Engineer: A proline sits among the hydrophobic and acidic side chains of this site. The target is a PRC-barrel domain-containing protein from Methanobacteriaceae, and the binder is a 79-residue minibinder.

Target: MKVTDFLGKRVVDRKAIEIGKVDDLIIEPETAMIKGIVISTGDFGLRRTDLFITPSQIEEVGDYVLLKNEKSDIREVKDSDLE

Starting design: MARARARRRARGRYRLRRLFQEFKRAAIREFGVGPDELSEEPVEDLLRDILSEYDPDADEDEVRFIRELFALAFDFPPS

Structure prediction before any mutation:
């Protein structure tokens, strides 16, 4: 599966509640790691809430990205995530 | 370019999409074409130039990592 197929995939939590779409990857080239995944949850222009997950929070990738956690356990992106 | 000059991220972390947008702008600026029209040699040179603005000590492993991600994410010619 190509990363372009991953970017834009719809994301569901452990209870299969859709929470958003994969918006971006946070990478650290010095260590060759993907440090985080940004999930966009809002409608265009009205509510923009980006959520942060790590690769370890992914249970399975198929037609949707299934997370191991419930939505309430997933935090918002912070400026420090981009440091 | 994420930051022009003097700015540094604390851990050298980047959003992949923003890094690719900087690459696209640089490709147009230097070669007049989109990134999908570049041959592999200009791609490597351009990536090295972009990364050196953030980390002057960026090495070949960092360039290779970014090139591989671009190839997976944006239909870049791999190798």

How do they fit together?

Analyst: Every structure and binding outcome here is a computed prediction, with no experimental measurement behind it. The proline, target P29, is contacted by binder Y14 and by E62, F65 and I66 of the third helix. Binder Y14, L16 and R17 make hydrogen bonds along the target strand running from D23 to E28.

Engineer: Does R13->T + L72->S make a better or a worse binder?

Analyst: Neither; predicted binding is comparable, so the start remains the working design. In the binder's loop, R13 lies against target I26, K35 and E83 and forms a salt bridge with E28. Threonine gives up the bridge but still touches E28 and hydrogen-bonds to the E83 backbone. Position 72, in the third helix, only grazes the target either way. The salt bridge seems dispensable, though new contacts from binder L16 to target V3 and I27 may compensate.

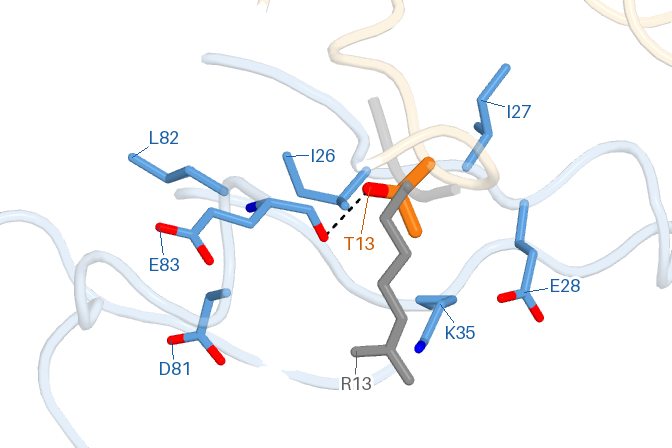
R13->T near target I26, E28, K35 and E83, with the old side chain gray, the new one orange and target residues blue. Only one of the repeated predictions is pictured each time, with dashes for its possible hydrogen bonds; the text goes by what most predictions agree on, which may be fewer bonds.

Engineer: Might the Y14->K + E62->L mutant bind more poorly?

Analyst: Yes, far poorer binding is expected, with no reliable placement on the target. In the working design, loop residue Y14 pairs its backbone with target I27 and rests on P29, while E62 touches P29 and hydrogen-bonds to the target's E30 backbone. Lysine lacks a ring to cover proline, and leucine has no side-chain hydrogen bonding, so either could be responsible.

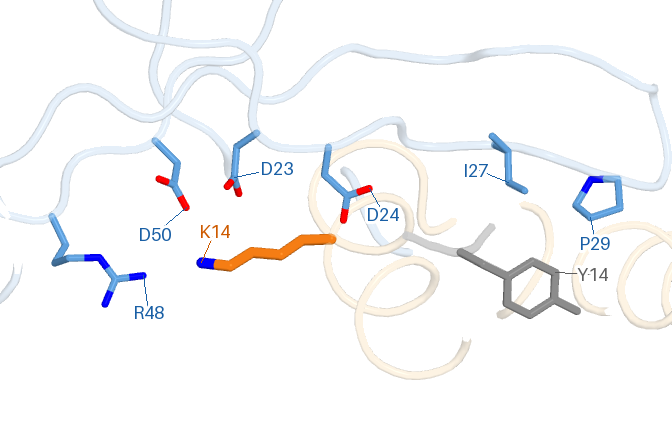
Y14->K laid onto the earlier pose, near target D24, I27 and P29.

Engineer: Is R13->V + R15->S an improvement or a regression?

Analyst: A predicted improvement, and it becomes the working design. V13 only brushes target I26, I27 and E28. Where binder R15 leans on target D24 and L82, serine hydrogen-bonds to D24. Short side chains may let this loop settle along the strand more easily than flexible arginines do, despite the target's acidity. The credit belongs to the pair.

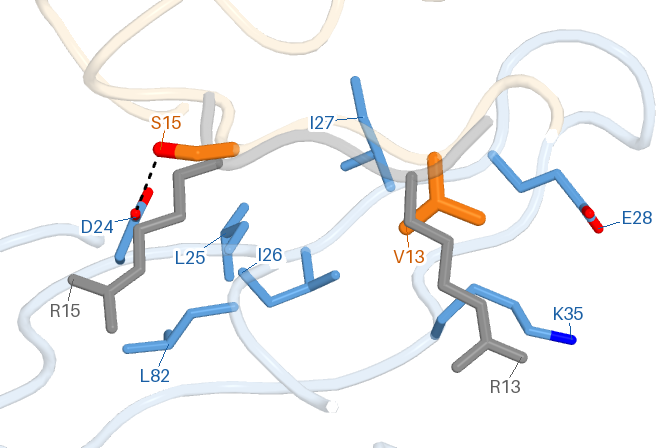
R13->V + R15->S beside target D24, I26, E28 and L82.

Engineer: Does E62->D + L72->E leave affinity intact?

Analyst: No, predicted affinity drops. Aspartate seems too short to do the job of binder E62: it hardly reaches target P29 and loses the hydrogen bond to the E30 backbone. L72 touches target T4, and E72 touches both T4 and V3, putting a charge beside a hydrophobic side chain. Binder A73 also loses target L7. Either end of the helix could account for the decline.

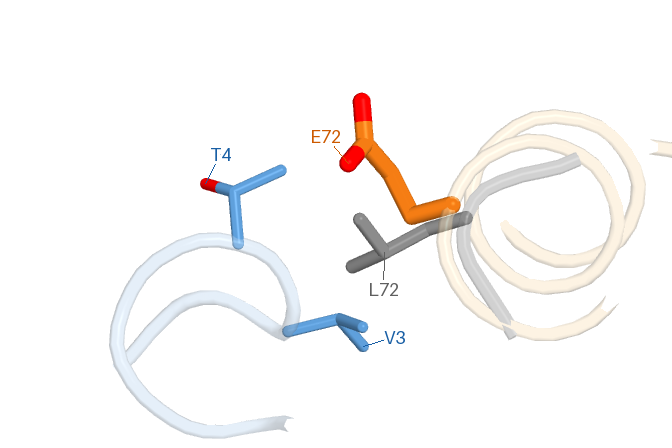
L72->E near target V3 and T4, with the old binder laid onto the new pose.

Engineer: Does Y14->L + R17->L make a weaker binder?

Analyst: Yes, far weaker in the prediction, and no dependable pose emerges. R17, in the binder's first helix, forms a salt bridge with target D23 and hydrogen-bonds to its backbone. Leucine's side chain can do neither. At position 14, leucine stays hydrophobic but lacks the flat ring that tyrosine offers target P29. The two effects cannot be separated.

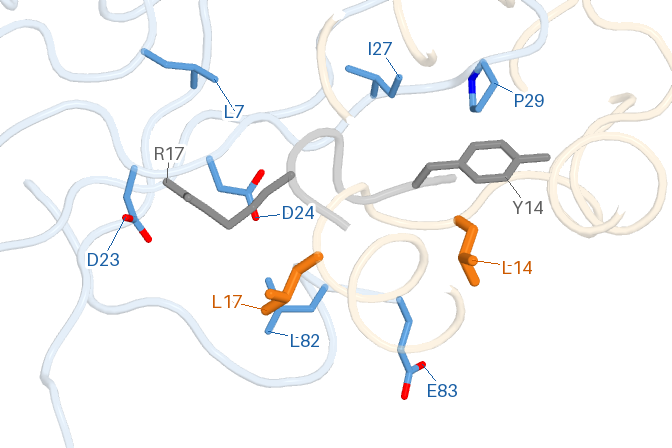
Y14->L + R17->L with target D23, D24, I27 and P29.

Engineer: Is the binder better or worse with L16->N + R17->K?

Analyst: Much worse, by prediction, and its position on the target is unresolved. Binder L16, in the first helix, packs against target L25 and uses its backbone to bond with D24 and L25. Asparagine could keep those bonds in principle, but gives poorer hydrophobic cover. Lysine keeps the charge of R17 without its forked hydrogen-bonding group, so charge alone may be insufficient at target D23.

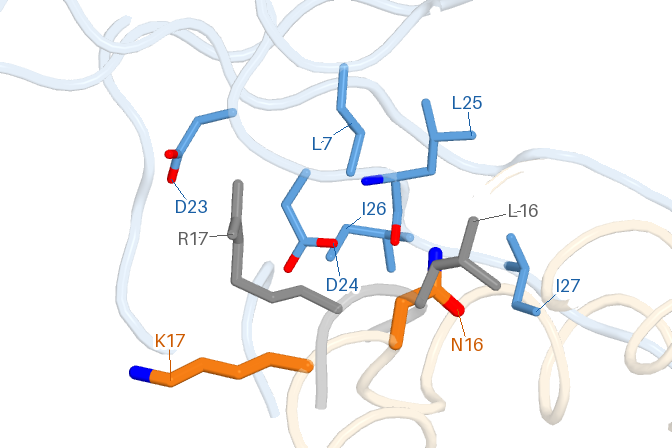
L16->N + R17->K laid onto the earlier pose, near target D23, D24 and L25.

Engineer: Might A6->R + G12->L bind more poorly?

Analyst: No; it should bind better, and it is the new working design. Both changes are in the binder's opening loop. Position 6 has no persistent target contact before or after, and position 12 only skims target I27, E28 and P29. Nearby, binder R11 gains target E28, and V13 gains I26 and E83. Replacing glycine may steady the loop, and arginine may suit an acidic target, but direct contacts at the changed positions don't explain the gain.

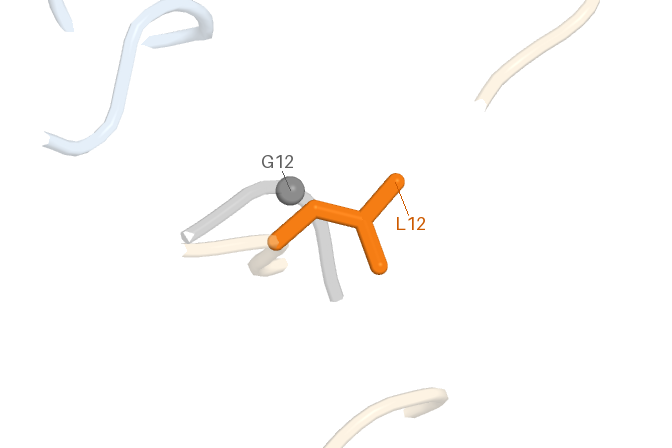
G12->L, with no target residue close enough to be drawn.

Engineer: Is Y14->N + E62->V an improvement or a regression?

Analyst: A large predicted regression, without a trustworthy pose. Asparagine offers target P29 much less surface than tyrosine does, and valine cannot reproduce the hydrogen bond from binder E62 to the target's E30 backbone. Disturbing both residues around the proline again appears costly, though their shares are unknown.

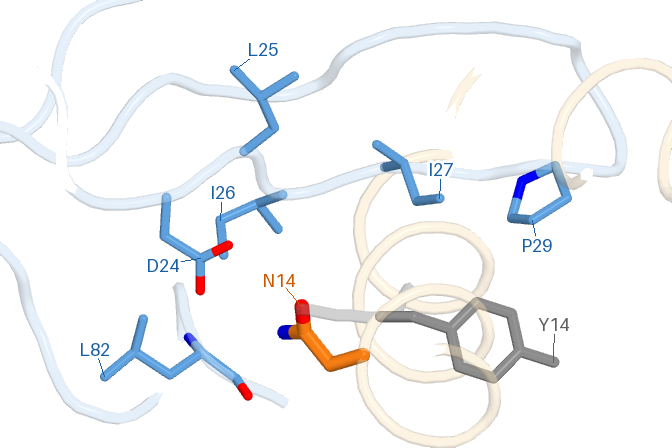
Y14->N laid onto the earlier pose, near target I26, I27 and P29.

Engineer: Does affinity stay intact with A10->G + F65->Y?

Analyst: No, computed affinity falls sharply. Binder F65 nestles among target I27, P29, A32 and M33. Tyrosine hydrogen-bonds to the A32 backbone but keeps only A32 from that patch. Binder I66 also loses P29, and E62 loses its hydrogen bond. The added hydroxyl plausibly disrupts a snug hydrophobic fit. Position 10 is peripheral before and after, although glycine could loosen the loop.

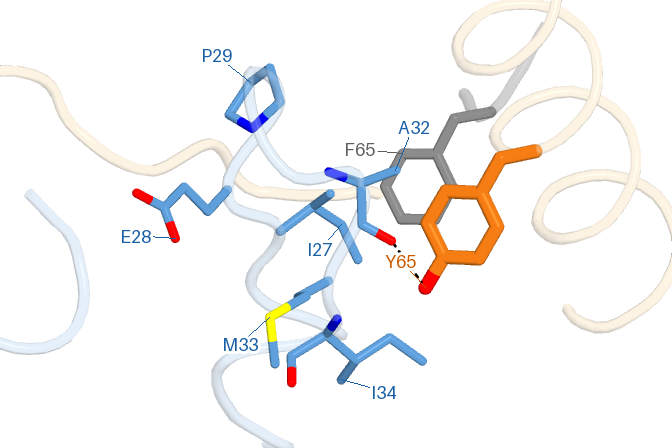
F65->Y among target I27, P29, A32 and M33.

Engineer: Is Y54->R + L72->N a weaker binder?

Analyst: Not weaker; it is predicted to be stronger, and becomes the working design. Binder L72 only grazes target T4, D5 and F6, whereas N72 packs against V3 and makes hydrogen bonds with T4, including one between backbones. Binder A73 trades target L7 for V3. In the second helix, Y54 has no lasting target contact, and R54 just reaches E83. Better anchoring of the third helix is the likeliest explanation, though the added positive charge may contribute.

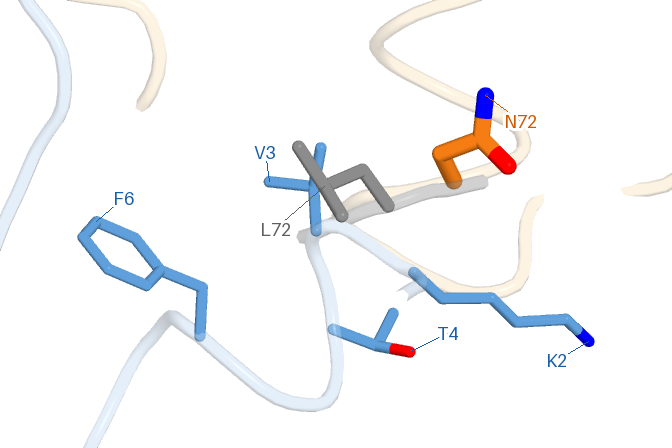
L72->N beside target K2, V3, T4 and F6.

Engineer: Does E30->D + D49->A, both on the binder, make it better or worse?

Analyst: Worse, according to the prediction. These positions lie in the first and second helices, and neither holds a contact with the target before or after. Binder V13 and R17 even gain contacts, with target E28 and D24, so the interface doesn't explain the loss. An effect on the binder's own fold is possible, since aspartate favors helices less than glutamate does.

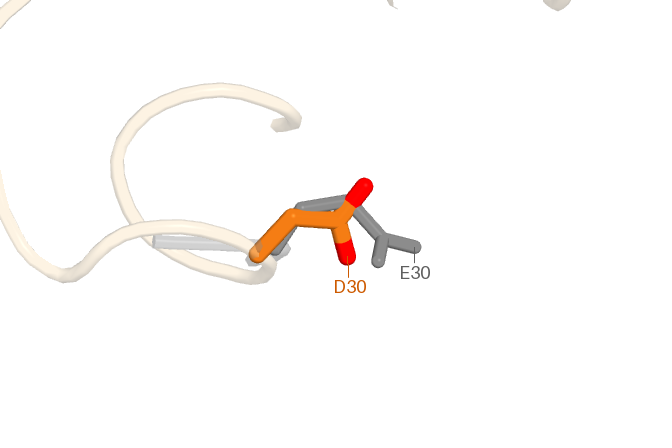
Binder E30->D, with the old binder laid onto the new pose and no target residue close enough to be drawn.

Engineer: Might V13->S + F20->M bind more poorly?

Analyst: Yes, poorer binding is expected. Binder V13 rests on target I26 and E83, which the smaller, polar serine only brushes. F20, in the first helix, has no steady target contact, while M20 reaches V3, T4 and L7. The pose shifts, and binder N72 loses its packing with V3 and its backbone pairing with T4. The new contacts apparently don't repay those displaced.

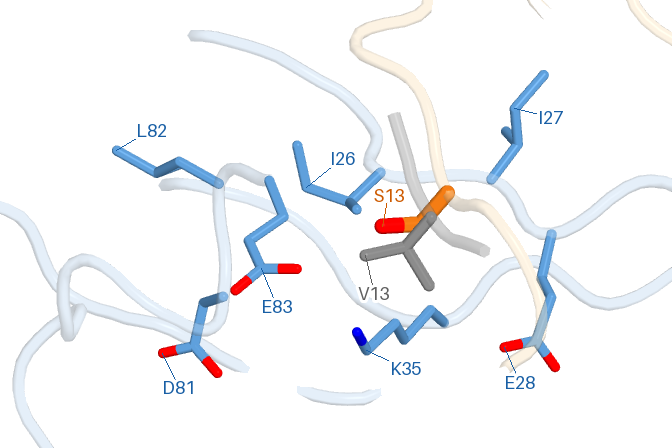
V13->S near target I26, I27, K35 and E83.

Engineer: Is S15->N + F65->Y an improvement or a regression?

Analyst: A severe regression in the prediction, leaving the binding pose uncertain. Asparagine may not reproduce the short hydrogen bond from binder S15 to target D24. Tyrosine again brings a hydroxyl to the hydrophobic patch around target I27 and M33. Both mutants containing Y65 fare badly, which casts suspicion on it, though each carries another change.

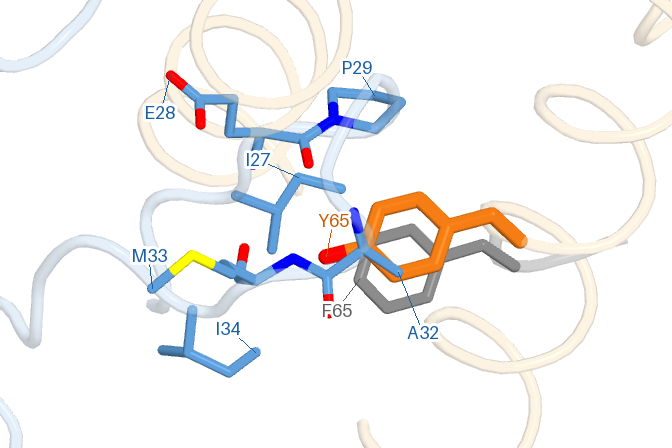
F65->Y laid onto the earlier pose, near target I27, P29, A32 and M33.

Engineer: Does R9->G + I66->V leave affinity intact?

Analyst: No, modelled affinity declines. Binder R9, in the loop, hydrogen-bonds to the backbone of target E83, and glycine loses that contact. V66 still touches target P29, as I66 does, with a smaller side chain. The lost bond is the more visible cost, but thinner cover over the proline could also matter.

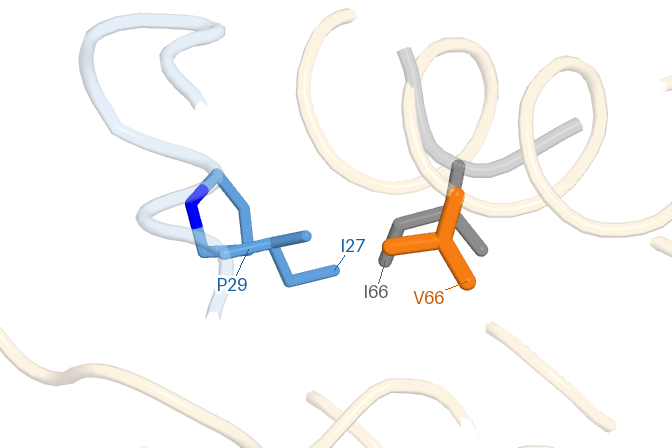
I66->V beside target I27 and P29.

Engineer: Does V13->T + A73->V weaken the binder?

Analyst: No, predicted binding is equivalent, and the working design stays. Threonine, similar in shape to valine, moves its contacts from target I26 and E83 to I27 and E28. V73 keeps alanine's contact with target V3 and adds L7. Binder R18 and R54 gain hydrogen bonds to the backbones of target L82 and E83, yet these additions bring no clear benefit.

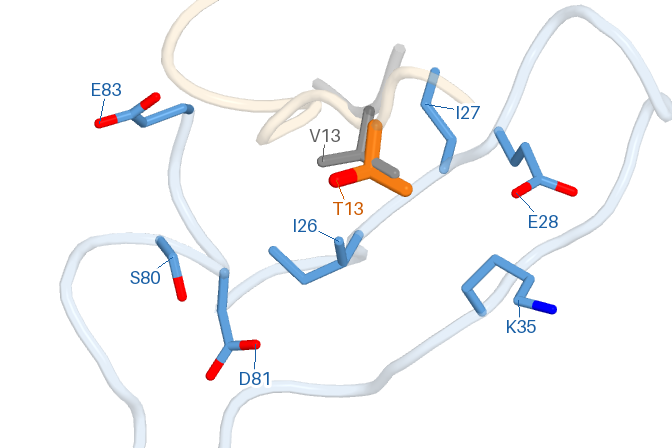
V13->T near target I26, I27, E28 and E83.

Engineer: Is L19->M + F74->R a better or a worse binder?

Analyst: A far worse one is predicted, with no convincing pose. Binder L19, in the first helix, only grazes target I27, while F74, in the third, packs against target L7. Methionine is a fairly conservative change, but arginine swaps a hydrophobic ring for a charge. That makes R74 the likelier cause, although either could disturb the binder's own packing.

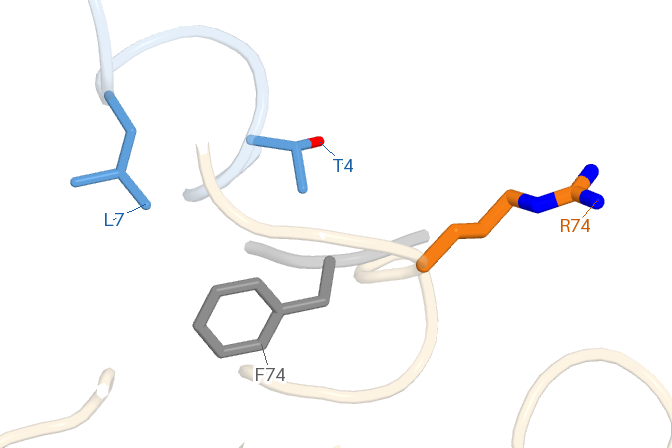
F74->R near target T4 and L7.

Engineer: Which design is best overall?

Analyst: The one carrying A6->R + G12->L + R13->V + R15->S + Y54->R + L72->N. It is predicted to bind far better than the start, with a confidently modelled interface.

Final design: MARARRRRRARLVYSLRRLFQEFKRAAIREFGVGPDELSEEPVEDLLRDILSERDPDADEDEVRFIRELFANAFDFPPS

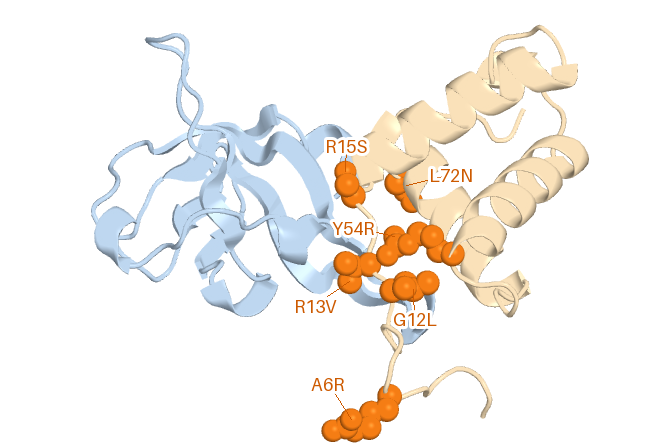
The whole final complex, with the target pale blue, the binder pale orange and side chains that differ from the start as orange spheres.

Engineer: What does this target want from a binder?

Analyst: The predictions favor backbone pairing with the target strand through binder Y14 and L16, with an aromatic ring at 14 against target P29 and a leucine at 16 against L25. Beside them, they favor valine or threonine at 13, serine at 15 for target D24, and arginine at 17 for D23. Binder R9 adds a hydrogen bond to the target's end.

On the third helix, they favor the reach of glutamate at 62, and hydrophobic F65, I66 and L69 over the patch around target I27 and P29. Asparagine at 72 suits target V3 and T4, and phenylalanine at 74 suits L7.

They discourage replacing Y14 or R17, shortening E62, adding a hydroxyl at 65, or putting charge at 72 or 74. Because every change comes paired with another, these preferences for individual positions remain inferences.